# Shaping a minibinder for a DUF6916 protein

Our target was a DUF6916 family protein from uncultured Litoreibacter sp.

Target sequence: MFDFEPDHFEQIIGQQVLVSDGQNQLTLIVEDVKIRDKGPATSSLGAPATPSGFRQSFSVGLRGPVDPILPDRVCQMELPRFGVHELFISPYSADDAGTYYEIVFA

Starting binder: SNPLDEAFALARRRKAELYRLLREAVAEGLTDEEIERRIEEMVARWPDGPEAKRIIAESMIGIMYGYLEAVRRA

Co-folded model of the target and the binder:
Amino acid sequence: MFDFEPDHFEQIIGQQVLVSDGQNQLTLIVEDVKIRDKGPATSSLGAPATPSGFRQSFSVGLRGPVDPILPDRVCQMELPRFGVHELFISPYSADDAGTYYEIVFA
Amino acid sequence: SNPLDEAFALARRRKAELYRLLREAVAEGLTDEEIERRIEEMVARWPDGPEAKRIIAESMIGIMYGYLEAVRRA
Repeated sequence: MFDFEPDHFEQIIGQQVLVSDGQNQLTLIVEDVKIRDKGPATSSLGAPATPSGFRQSFSVGLRGPVDPILPDRVCQMELPRFGVHELFISPYSADDAGTYYEIVFA
Repeated sequence: SNPLDEAFALARRRKAELYRLLREAVAEGLTDEEIERRIEEMVARWPDGPEAKRIIAESMIGIMYGYLEAVRRA
């Protein structure tokens, strides 16, 4: 089992990843990594950070072709240097340059 | 008629469901851990297979933390 961190995806920004749903394959390009800091910031309700202290989530943005568009699903993803993993990939926008997806890690 | 809207429909519906859950949970004063359990219950009702649900729930919890600050400040 591979425990992903932001720097694993930062190492492959600009590189291709292969996504498979068992019948079809689609190539996406890793575009960015956005860190959702679990810092000491108090919630808007004044509650302290959770006992975990580290709500370490981050998201990875990816771009694919304009079509086909992958629906919201768990897919097998072959990552450069890190092998094949099952990840939840969600489309969130599209433009004339492509369709954009995110993977969110808790 | 809009294939982009159809392809995105599931993702939009699921994120909207999550956001509604968060607004309600914050209004009820639930802890982060209680909200995580609510998310697992929400995902358990979805049609995905059991293994996929586990992966999806972890992702939805990650998305929750991204939304939660905004919901609490609203």

Every structure and outcome here came from computer prediction, not from measurement.

## Helix 3 along the target's strands

We began with D48E in a binder loop and I56A in helix 3, and the prediction was that binding stayed about the same. Alanine kept isoleucine's contact with target F88 but lost target V74, while E48 only grazed the target. The binder shifted and its W46 settled against F88, perhaps compensating. Neither edit was kept.

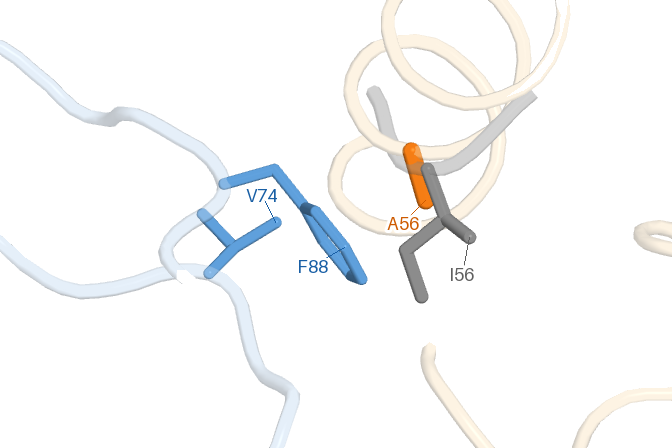
I56A beside target V74 and F88, with the old side chain gray, the new one orange and target residues blue. The close-ups each come from a single predicted structure, whose polar contacts are dashed; only those that persist from model to model count as bonds in the text.

With G62R and R72K introduced in helix 3, the computed verdict was severe impairment. Binder G62 had lain near target S57, V104 and A106, and R72 had no regular partner. Arginine may have been too bulky for glycine's place, but no reliable complex emerged to show it.

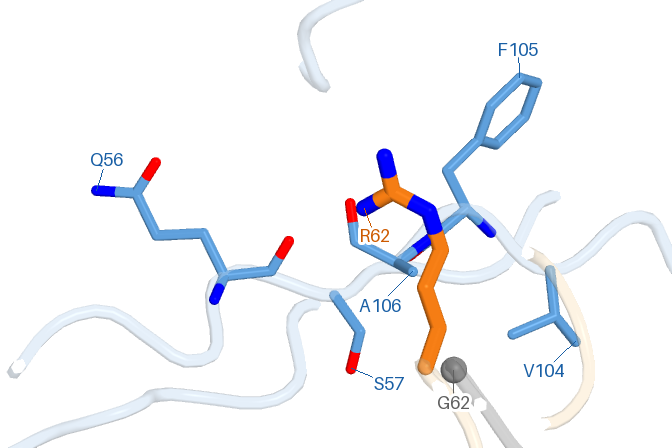
G62R laid onto the earlier pose, near target S57, V104 and A106.

D48E paired with I56M made the binder superior, in predicted binding, to the best design so far. E48 made no lasting contact, and methionine, like isoleucine, lay against target V74 and F88. Only position 56 separated this from the alanine design, so a long, flexible side chain probably suited that hydrophobic patch. Both edits were carried forward.

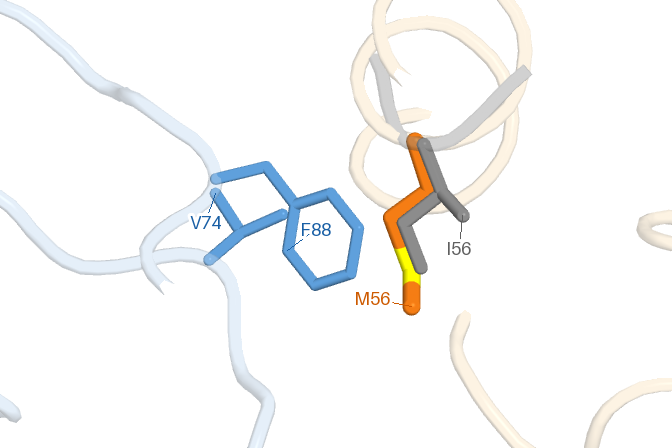
I56M beside target V74 and F88.

## Charged contacts and the patch around target V104

For R14E in helix 1, the forecast was much weaker binding. The arginine had formed a salt bridge with target D72, and the edited binder could not be placed reliably. Presumably we had traded attraction for repulsion between two acids.

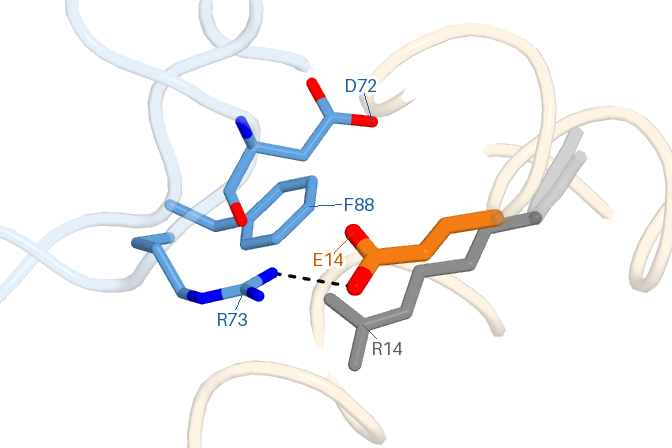
R14E near target D72, R73 and F88.

When R72E went in near the end of helix 3, the modelled verdict was little change. Arginine had no stable partner, and glutamate merely brushed target K38, apparently too lightly to matter. The edit was set aside.

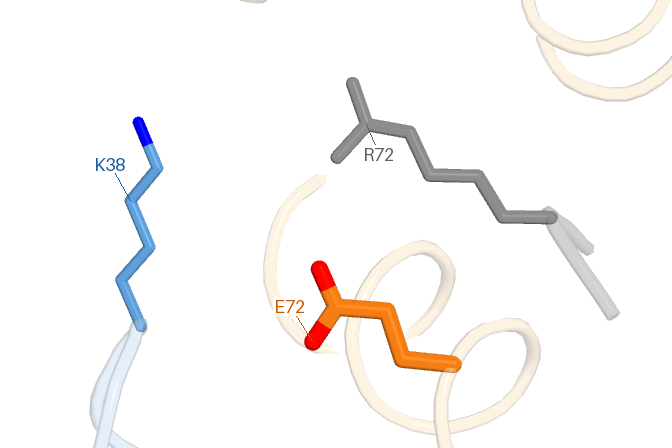
R72E near target K38, with the old binder laid onto the new pose.

K15V in helix 1 and I63Q in helix 3 left predicted binding far inferior to the best design so far. Binder K15 had paired with target E102, and I63 had rested on target V104. Losing the charge or making a hydrophobic contact polar could each explain why no convincing pose remained.

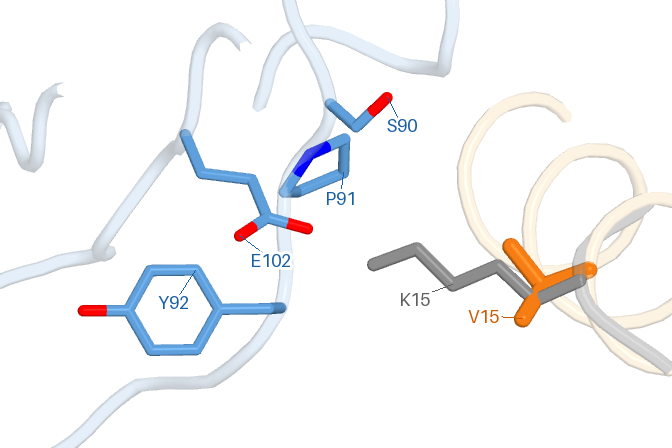
K15V laid onto the earlier pose, near target P91, Y92 and E102.

The prediction for I63L alone was stronger binding. Leucine met target V104 as isoleucine had, and its different branching may have fitted better. Elsewhere, binder D32 gained a salt bridge to target K38, while binder Y65 lost its packing against target R55. This edit was kept.

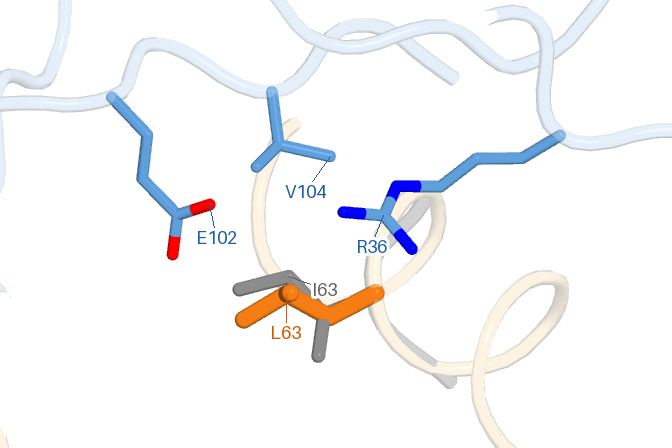
I63L among target R36, E102 and V104.

With K15L introduced by itself, the computed verdict was impairment. The salt bridge to target E102 disappeared, and leucine found no lasting contact in exchange. That suggested lysine's positive charge mattered at this spot on helix 1.

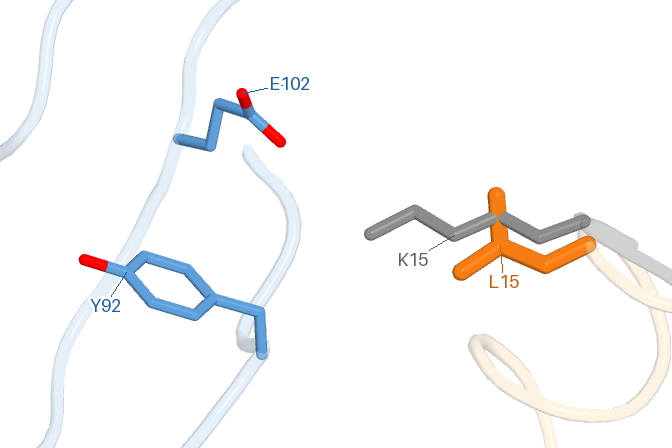
K15L near target Y92 and E102.

## The surfaces around target V74 and P91

A52L and I55L, both in helix 3, made the binder far inferior in modelled binding. Both original residues had touched target V74, with I55 also reaching target E86 and L87. The new design had no dependable pose. Crowding around V74 was plausible, though I could not blame either leucine alone.

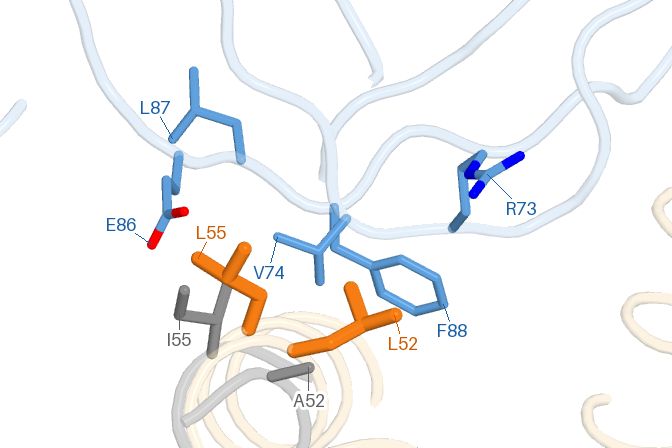
A52L and I55L laid onto the earlier pose, near target V74, E86 and L87.

For K15L combined with A52S, the expectation was weaker binding. Serine preserved alanine's contact with target V74, but the binder shifted and again lacked its bridge to target E102. Since K15L had hurt on its own, this told us little about serine.

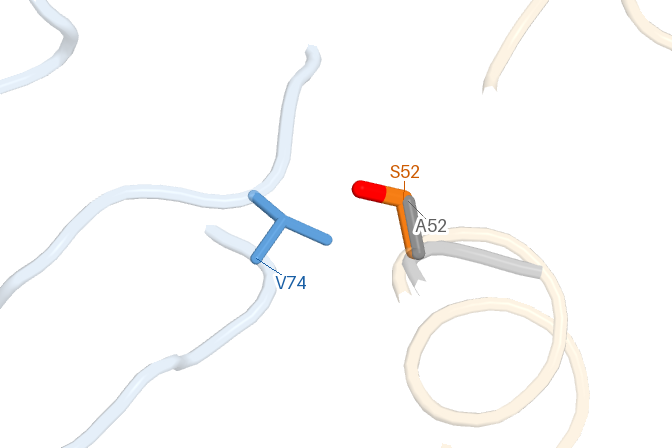
A52S beside target V74.

Once F8S entered helix 1 and E58I helix 3, the predicted verdict was a large loss of binding. Binder F8 had spread its ring across target P91, Y92, S93 and A94, whereas E58 had only skimmed the target. No trustworthy complex remained. I suspected the missing aromatic surface, but the edits were never separated.

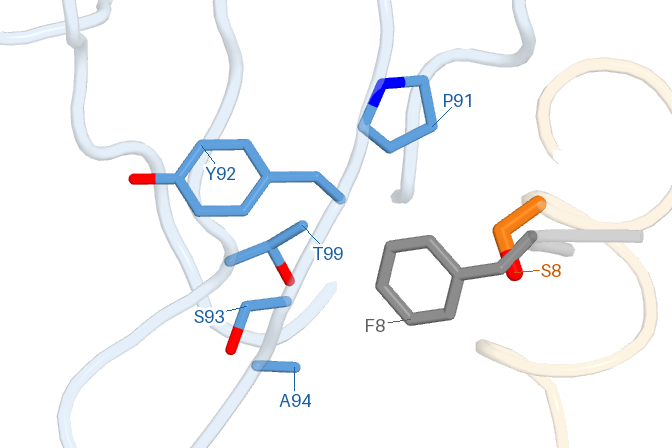
F8S near target P91, Y92, S93 and A94.

## The middle of helix 3

G66Q left the binder on par with the best design so far in computed binding. Where glycine had hardly reached target R36, glutamine leaned against it and hydrogen-bonded to target S59. But the pose moved and binder D32 lost its bridge to target K38, possibly cancelling the gain. Glycine stayed.

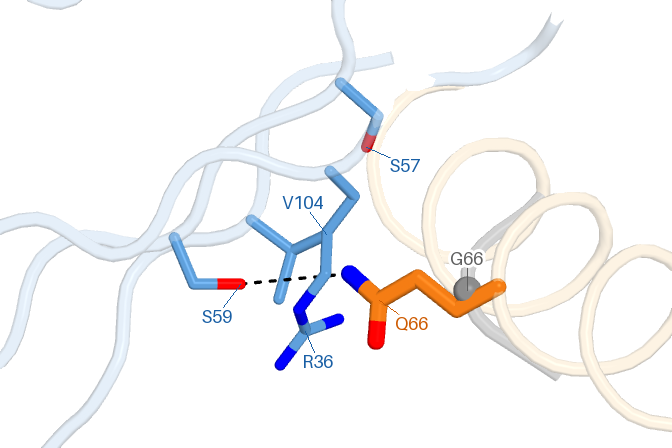
G66Q among target R36, S57, S59 and V104.

The forecast for I55A with I61V was weaker binding. Valine retained position 61's contact with target A106, but alanine gave up I55's close fit against target V74, E86 and L87. That lost packing seemed the likelier cause, although neither edit was tried alone.

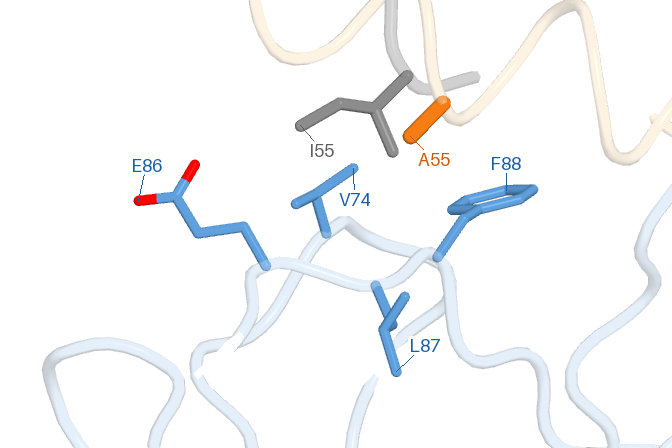
I55A near target V74, E86, L87 and F88.

With M60E and L63I in place, the modelled verdict was impairment. Position 60 only grazed target F88 before and after, and position 63 still met target V104. Undoing the helpful leucine edit could have accounted for the decline, so the cost of an acid near F88 remained uncertain.

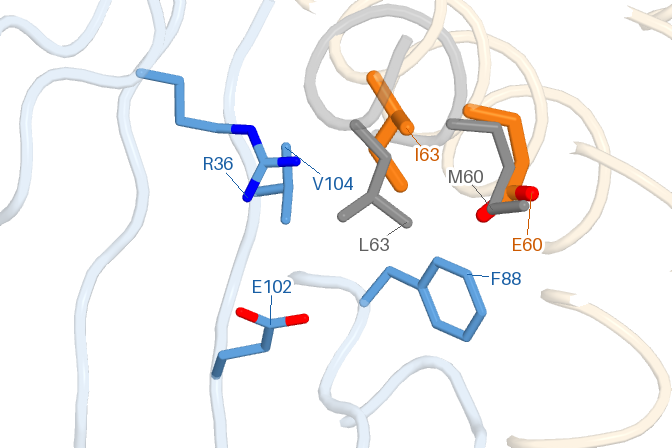
L63I and M60E near target R36, F88, E102 and V104.

L10E in helix 1 and S59I in helix 3 made predicted binding far inferior to the best design so far. Binder L10 had rested on target D72, and binder S59 had touched target F88 while hydrogen-bonding to the backbone of target V104. One edit brought an acid toward an acid, and the other replaced a hydroxyl with bulk. Either might have explained the lack of a reliable pose.

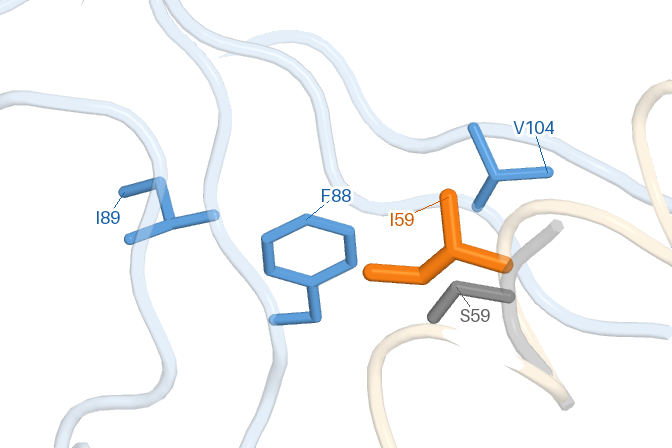
S59I laid onto the earlier pose, near target F88, I89 and V104.

## The target's loops at the rim

For L4R in helix 1 together with R72E, the prediction was much stronger binding. Leucine had scarcely reached target I69. Arginine lay against it, formed a salt bridge with target D67, and hydrogen-bonded to target T99 and the backbone of target V66. R72E alone had changed little in an earlier design, which pointed toward R4. However, E72 now paired with target R55, as did binder D32, so it may have contributed. Both edits were carried forward.

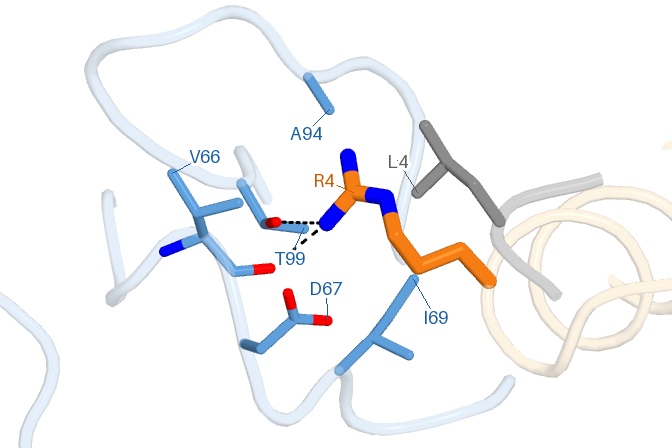
L4R among target V66, D67, I69 and T99.

When Y65E was introduced in helix 3, the computed verdict was severe impairment. Tyrosine had nestled against target R55 and S57, which glutamate only brushed. Binder D32 and L68 also lost their contacts with R55, and binder G62 lost its backbone hydrogen bond to S57. You might expect an acid to suit a nearby arginine, but this loop apparently needed the ring's broad surface. Tyrosine stayed.

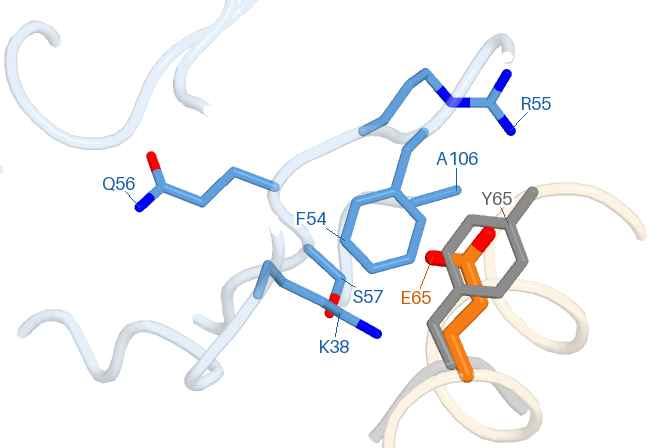
Y65E near target R55, S57 and A106.

## The whole interface

The best design overall carried L4R, D48E, I56M, I63L and R72E, and was predicted to bind far better than the start.

Final binder: SNPRDEAFALARRRKAELYRLLREAVAEGLTDEEIERRIEEMVARWPEGPEAKRIMAESMIGLMYGYLEAVERA

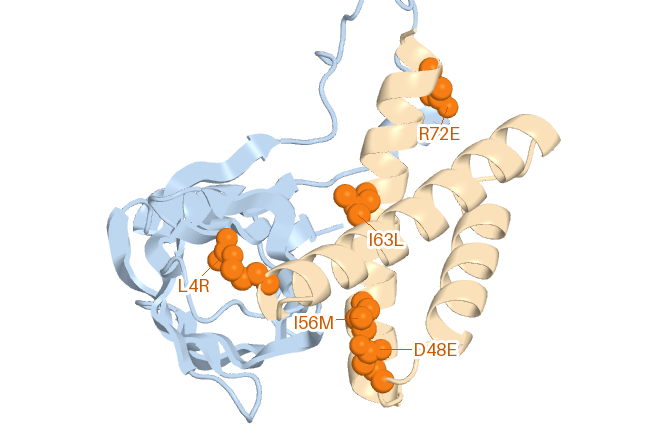
The final complex, with the target pale blue, the binder pale orange and side chains that differ from the start as orange spheres.

So what did this target want? On binder helix 1, the predictions favored positive side chains at 4, 14 and 15, facing target D67, D72 and E102, and probably an aromatic ring at 8. On helix 3, they favored hydrophobic residues of the right shape: isoleucine at 55 and methionine at 56 around target V74 and F88, leucine at 63 against target V104, and tyrosine at 65 against the target's R55 loop. An acid at 72 was compatible with that loop.

The predictions argued against acids at binder positions 14 and 65, and against removing the charge at 15. More tentatively, because those edits came in pairs, they favored keeping binder L10, the hydrogen-bonding hydroxyl of S59, and small residues at 52 and 62, where the target seemed to leave little room.